# Nanobody design against a Bradyrhizobium cyclic nucleotide-binding domain-containing protein

Target sequence: MFLFRRNGVGSSARLRSLRSLYRSFIEQNGPEARARRLLRDWLSPDQRAQFDDEGYFEVTGSHTGRRYRIHQGTMGNVLELDEERQPKTGWCFIPERPLAVGDVMLAQKIALETDEAAVLALAHRFSPRLPSLPRVVRRAY

Starting nanobody binder, numbered sequentially along the chain: QVQLQESGGGLVQAGGSLRLSCAVSGITFSTNIFYWYRQAPGKQRELVAIIFPSGLTPYADSAKGRFTISRDNTKNTVYLQMDNLKPEDTAVYYCNAVALFEQYWGQGTQVTVSS

Co-folded model of the target and the binder:
């Protein structure tokens, strides 16, 4: 075990070169880049095409068969659809730790497709607010 | 490159109104979700409103009925109309989007509501 002491002379040029290589590595292999590649690898060809065209992909819930749109995002990015494929309920999944966007979306996809009931129990519901029809129709008489 | 630039903040009396704008460049505006967050001094940043590409607009309970988020795809701009402002609405307001698998934030615009 023999530690080399740092000297200032040769290490400045070498350090600048190493910093440049490290920045390039991080840009190509950082957490965001790896997560994006992994998510795309797990998407079906149809899901990948949908995401490229629309900015979301659909998944089917393992328990209920309901459909969900997963938009690019980490919070408030999941919409449950009704039988006419219209947004019915929003779902906000809050990860316990900061995660890359692709990892969050992949976790949402996997959880909904394999263990829907358990993951919805941990999510926060929100209304994807459209104006309700007025109740005037029921009183018109 | 992606840029979000907020504007429209300022000082207003309670019961007044402000319209915030967020100019967006560097992403495909029409397919993205946009968010408004706010942060009061000493508090955590909180979600205020969301606008989906479809036009759906969920709101935090504190904003419901008073705030309206909207988008103009021809100007690549997101708006937050804030009506009936209260002193507790005093905060820095931030526009946010996730694009190209990364988070983007504007610089924030200060809103101060006096009693």
């Amino acid at each position: 075990m023999f530690l080399f002491r740092r000297n200032g002379v040769g290490s400045s040029a070498r350090l600048r070169s190493l910093r440049s290589l490290y920045r390039s590595f991080i840009e190509q292999n950082g957490p965001e880049a790896r997560a994006r590649r992994l998510l795309r690898d797990w998407l079906s060809p149809d899901q990948r095409a949908q995401f490229d065209d629309e900015g979301y992909f659909e998944v089917t819930g393992s328990h209920t068969g309901r459909r969900y749109r997963i938009h690019q995002g980490t919070m408030g990015n999941v919409l449950e659809l009704d039988e006419e494929r219209q947004p019915k309920t929003g779902w906000c999944f809050i990860p316990e730790r900061p995660l890359a966007v692709g990892d969050v979306m992949l976790a949402q996809k996997i959880a909904l497709e394999t263990d829907e009931a358990a993951v919805l129990a941990l999510a926060h519901r929100f209304s994807p607010r459209l104006p309700s029809l007025p109740r005037v129709v029921r009183r018109a008489y | 490159q992606v840029q979000l630039q907020e504007s429209g903040g300022g000082l207003v009396q309670a019961g007044g109104s402000l319209r915030l704008s967020c100019a967006v460049s560097g992403i495909t505006f029409s397919t993205n979700i946009f968010y408004w967050y706010r942060q009061a001094p000493g508090k955590q940043r909180e979600l205020v409103a969301i606008i989906f590409p479809s036009g759906l607009t969920p709101y935090a309970d504190s904003a419901k009925g008073r705030f309206t988020i909207s988008r103009d795809n021809t100007k690549n701009t997101v708006y937050l109309q804030m009506d009936n402002l209260k002193p507790e609405d005093t905060a820095v307001y931030y526009c946010n989007a996730v694009a190209l698998f990364e988070q983007y934030w504007g610089q924030g615009t200060q809103v101060t509501v006096s009693s």

All structures and binding outcomes here are computed predictions, with no experiment behind them.

## CDR1, CDR2 and the surface around target H71

Step 1 changes the binder's I to R at position 33 and F to L at position 52. The variant is predicted to perform far worse than the current lead, which is the starting design. In the lead, I33 in CDR1 rests against target H71 and N77, and F52 in CDR2 against target H71, L79 and F126. The variant has no reliable pose. A long, charged side chain or the missing ring could each disturb this shared patch.

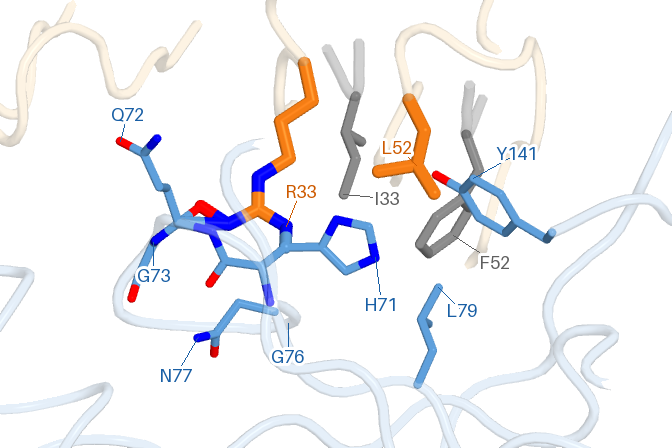
I33R and F52L near target H71, N77 and L79, with old side chains in gray, new ones in orange and target residues in blue. Each close-up shows one of several predicted models, with close polar atoms joined by dashes; a bond that most other predictions lack is treated as absent in the text.

Step 2 substitutes F to D at position 52 and L to Y at position 56. The result is a much weaker predicted binder than the current lead. L56, also in CDR2, lies against target P87 and P128, but the new residues cannot be placed with confidence. Aspartate seems ill suited to the largely nonpolar surroundings of F52, though the pairing leaves the cause open.

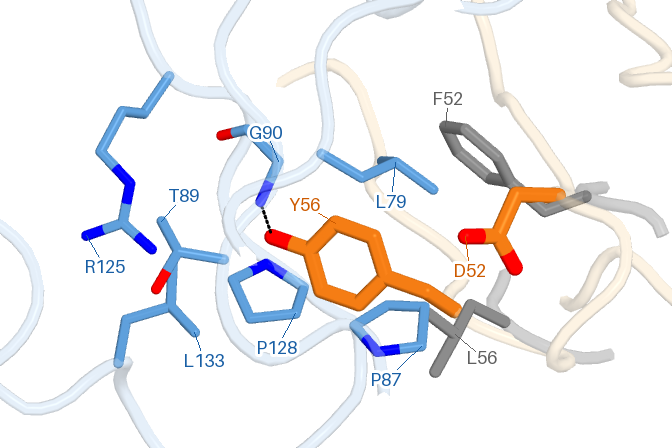
F52D and L56Y with target L79, P87 and P128.

Step 3 introduces P to V at position 53 and V to H at position 98, and predicted affinity is severely compromised. The lead's P53 meets target H71, while V98 in CDR3 sits against target Q72, G73 and V101. No dependable pose emerges. Losing proline may loosen CDR2, or the larger, more polar histidine may crowd the target's loop.

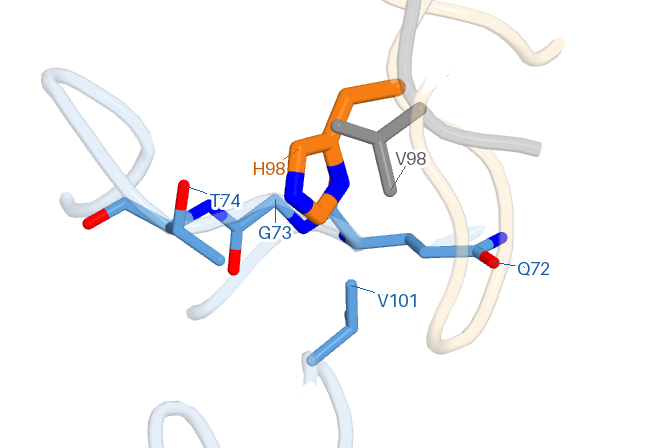
V98H, laid onto the lead's pose, with target Q72, G73 and V101.

Step 4 takes I to Y at position 50 and F to L at position 52. With these, the binder is expected to bind far less avidly. I50 in CDR2 only grazes target G76, and the variant's position on the target is uncertain. Every variant so far that removes F52 fares badly, although each carries a second substitution.

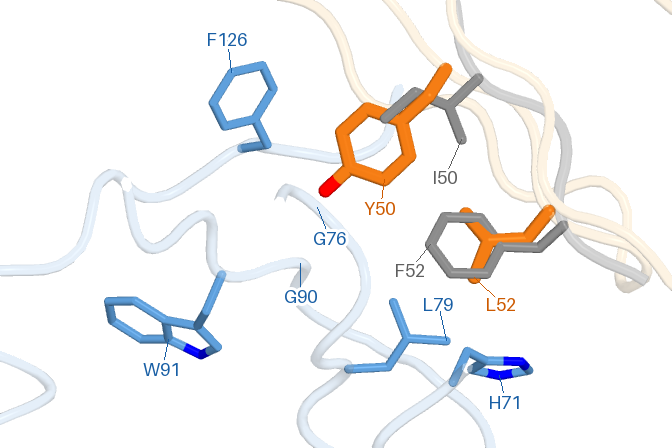
I50Y and F52L with target H71, G76, L79 and F126.

## Binder position 56 and the target's prolines

Step 5 changes L to S at position 56 alone. Against the current lead, the variant loses on predicted affinity. Leucine covers target P87 and P128, whereas serine yields no trustworthy pose. Proline rings offer nonpolar surface, which a small polar side chain probably cannot cover.

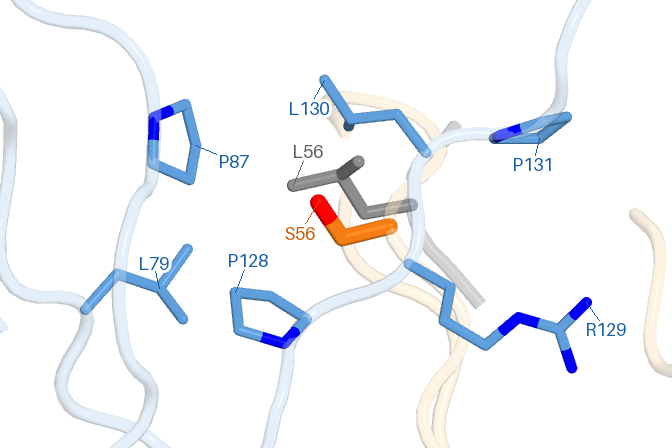
L56S with target P87, P128 and L130.

Step 6 substitutes L to I at both positions 56 and 100. According to the prediction, the variant binds far worse than the current lead. Besides the proline contacts of L56, the lead has a hydrogen bond from the backbone of L100, in CDR3, to target Q72. The variant's pose is unresolved. Isoleucine branches closer to the backbone, which might upset either loop despite its similar chemistry.

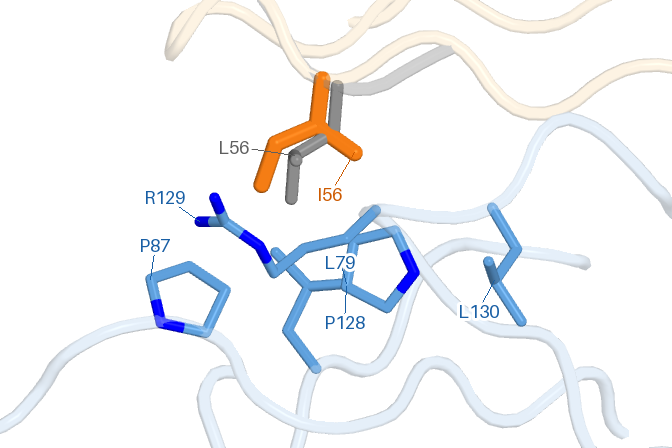
L56I with target L79, P87 and P128.

Step 7 combines L to R at position 56 with F to E at position 101. The variant performs far worse than the current lead in the prediction. The binder's F101, in CDR3, nestles among target R36, L39, F51, V101 and G102, and its backbone hydrogen-bonds to target Q72. No convincing pose remains. Both substitutions put charge where nonpolar side chains were packed, a likely cost even with target R36 near the glutamate.

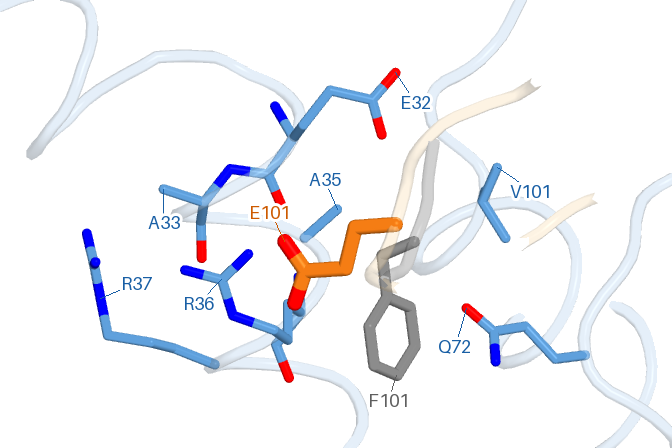
F101E, laid onto the lead's pose, with target E32, R36, Q72 and V101.

Step 8 changes I to L at position 33 and L to Y at position 56. This is a stronger predicted binder, and it becomes the current lead. L33 keeps the isoleucine's contacts with target H71 and N77. Y56 lies against target L79 and P128 and adds a hydrogen bond to the backbone of target S127. A broad ring with a polar tip plausibly suits this surface, though L33 may share the credit. Y56 also appears in step 2, which points to D52 as the likelier problem there.

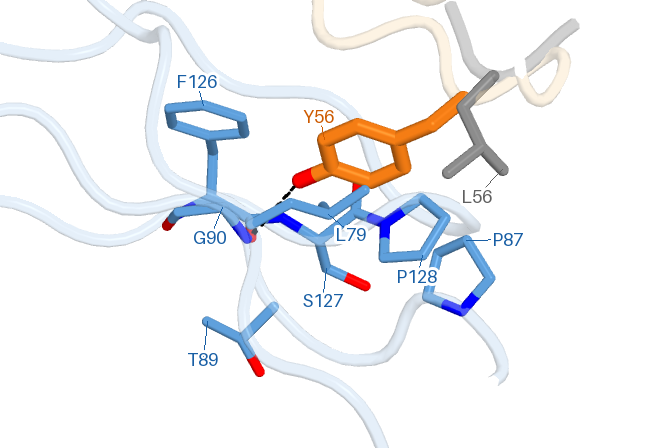
L56Y with target L79, P87, S127 and P128.

## Rings in CDR2 and CDR3

Step 9 introduces F to W at position 52, and predicted affinity falls sharply. In the current lead, F52 fits against target H71, N77 and L79. Tryptophan gives no reliable pose, so being aromatic is not enough. Together with the leucine and aspartate variants, this suggests a site that needs phenylalanine's size and shape.

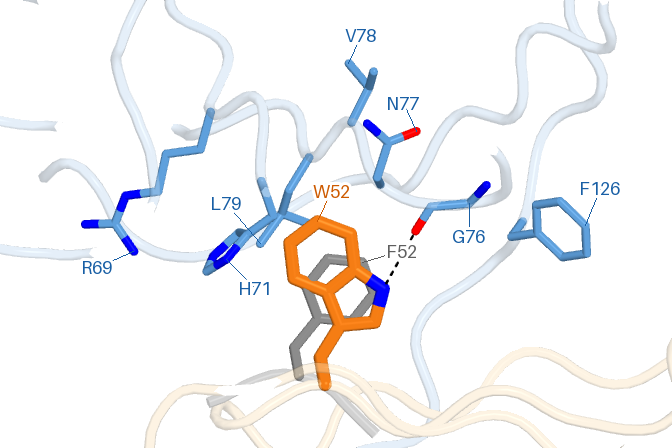
F52W with target H71, N77, L79 and F126.

Step 10 takes L to Y at position 100. With this substitution, the binder is predicted to bind more avidly, and Y100 is carried forward into the current lead. Both residues hydrogen-bond to target Q72 through their backbone, so the contacts do not explain the gain.

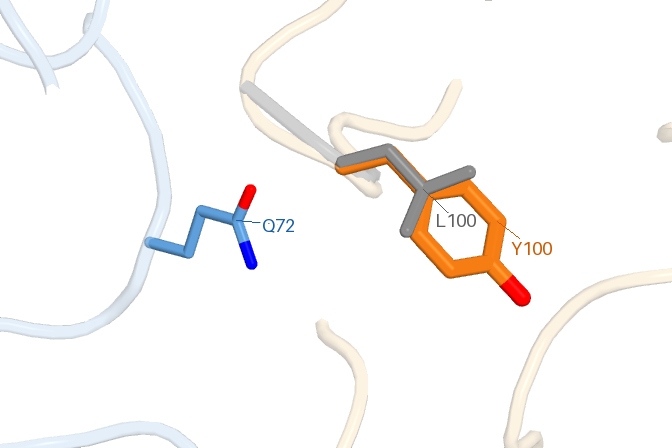
L100Y beside target Q72.

Step 11 substitutes P to V at position 53 and Y to R at position 56. The variant loses heavily to the current lead on predicted affinity. In this lead, P53 still meets target H71, and Y56 spreads over target L79, P87, G90, F126 and P128, hydrogen-bonding to the backbones of G90 and F126. The variant cannot be placed with confidence. Both substitutions appear in earlier poorly ranked pairs, but neither is tested alone.

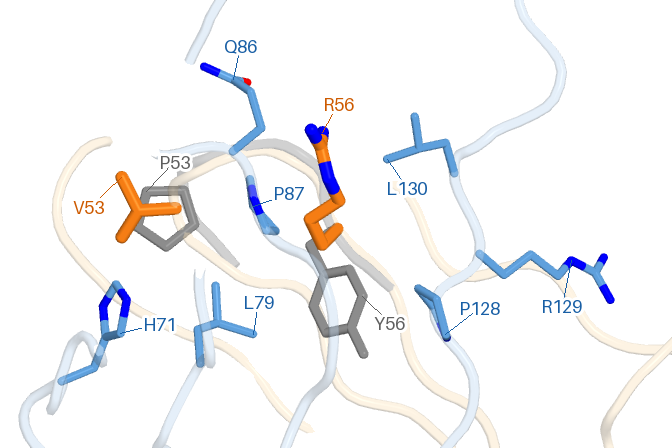
P53V and Y56R, laid onto the lead's pose, with target H71, L79, P87 and P128.

Step 12 changes P to A at position 58 and Q to N at position 103. According to the prediction, the variant binds better than the current lead, which it replaces. A58 in CDR2 keeps the proline's contact with target F126. In CDR3, N103 gives up the glutamine's hydrogen bond to target T74 and only brushes target V101.

The pose also shifts. Binder F52 trades target N77 for F126, while Y56 leaves target L79, loses its hydrogen bond to G90 and reaches R129 and L130. The gain may come from this reseating, which cannot be assigned to either substitution.

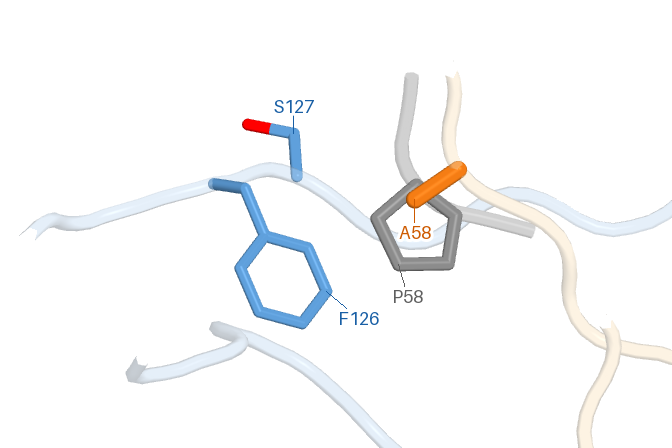
P58A with target F126 and S127.

## The CDR loops between target V101 and P131

Step 13 substitutes N to G at position 103. The variant is predicted to perform on par with the current lead, which stays in place. The asparagine's faint touch on target V101 gives way to no consistent contact, so this side chain seems to contribute little.

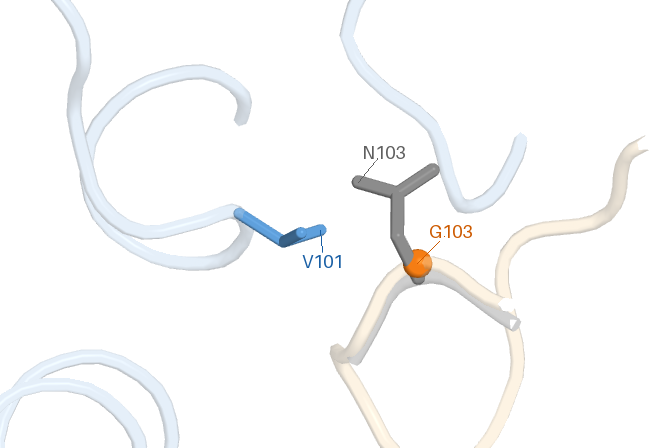
N103G near target V101.

Step 14 pairs L to T at position 33 with F to I at position 101. The result is a far weaker predicted binder than the current lead. Where L33 presses on target H71 and N77, T33 merely skims H71 and Q72. I101 keeps the backbone hydrogen bond to target Q72 and still meets R36, L39, F51 and V101, but no longer reaches G102 or M105. Binder Y35 also moves its hydrogen bond from the backbone of target M75 to that of Q72. Both new side chains are smaller, so looser packing at either site is a reasonable explanation.

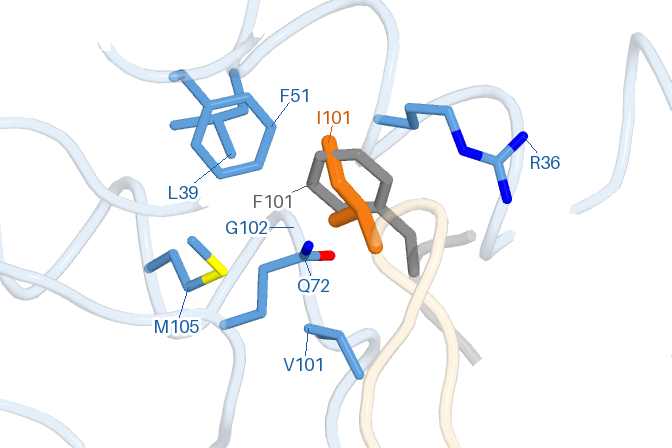
F101I with target R36, L39, F51, V101, G102 and M105.

Step 15 introduces P to Y at position 53 and G to P at position 55, leaving predicted affinity badly compromised. The lead's P53 rests on target H71, and G55 passes lightly by target R129, L130 and P131. No credible pose is found. Proline and glycine favor very different backbone shapes, so these substitutions may distort the CDR2 turn.

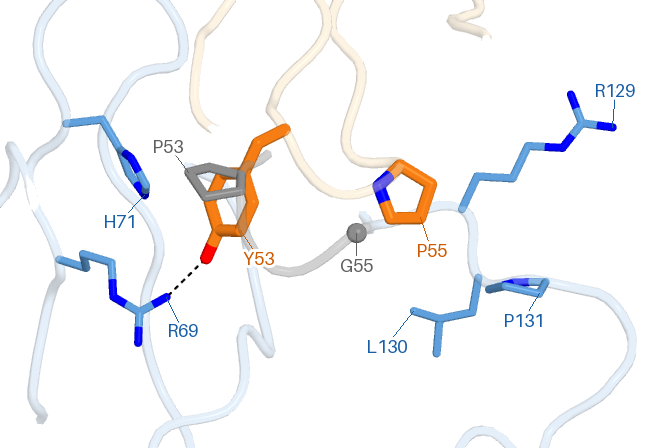
P53Y and G55P with target H71, R129, L130 and P131.

Step 16 changes L to I at position 33 and Y to L at position 56. With these, the binder is expected to bind less avidly than the current lead. Position 33 still meets target H71 and N77, and position 56 still meets target P87, P128, R129 and L130, so the contact partners do not account for the drop. Because this reverses step 8, it supports L33 and Y56 as a pair without separating them.

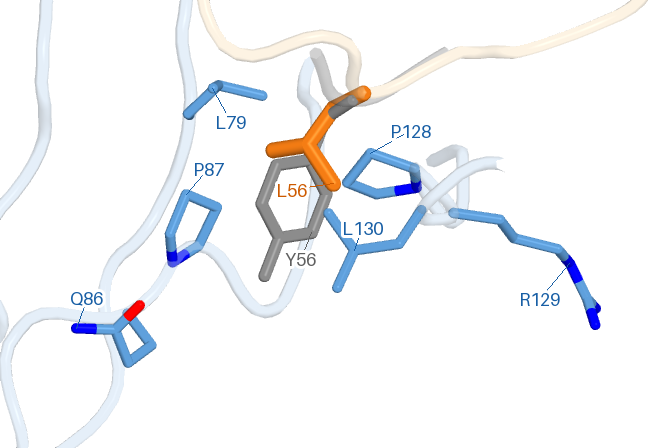
Y56L with target P87, P128, R129 and L130.

## The whole interface

The best design is the lead from step 12, carrying L33, Y56, A58, Y100 and N103. It is predicted to bind far better than the starting design, with a confidently modelled interface.

Final sequence: QVQLQESGGGLVQAGGSLRLSCAVSGITFSTNLFYWYRQAPGKQRELVAIIFPSGYTAYADSAKGRFTISRDNTKNTVYLQMDNLKPEDTAVYYCNAVAYFENYWGQGTQVTVSS

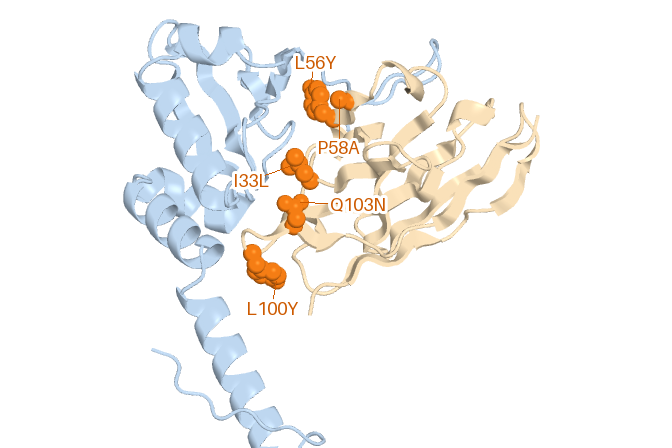
The final complex, with the target in pale blue, the binder in pale orange and side chains that differ from the start as orange spheres.

The predictions favor a binder that covers several patches with well-fitted, mostly nonpolar side chains. Around target H71, they favor leucine at binder position 33, proline at 53 and phenylalanine at 52, whose ring also meets target L79 and F126. Along target P87 and P128 to L130, they favor tyrosine at 56, with alanine at 58 against F126 and binder T57 hydrogen-bonding to the backbone of R129.

In CDR3, they favor valine at 98, tyrosine at 100 and phenylalanine at 101, the last filling the pocket formed by target R36, L39, F51, V101, G102 and M105. The backbones at binder positions 100 and 101 hold target Q72, and binder Y35 bonds to the backbone of target M75. Position 103 tolerates asparagine or glycine.

The clearest things to avoid, each tested alone, are tryptophan at 52 and serine at 56. Paired substitutions also argue, less directly, against charge at 33, 52, 56 or 101, smaller side chains at 33, 52 or 101, and disturbing P53 or G55 in the CDR2 turn.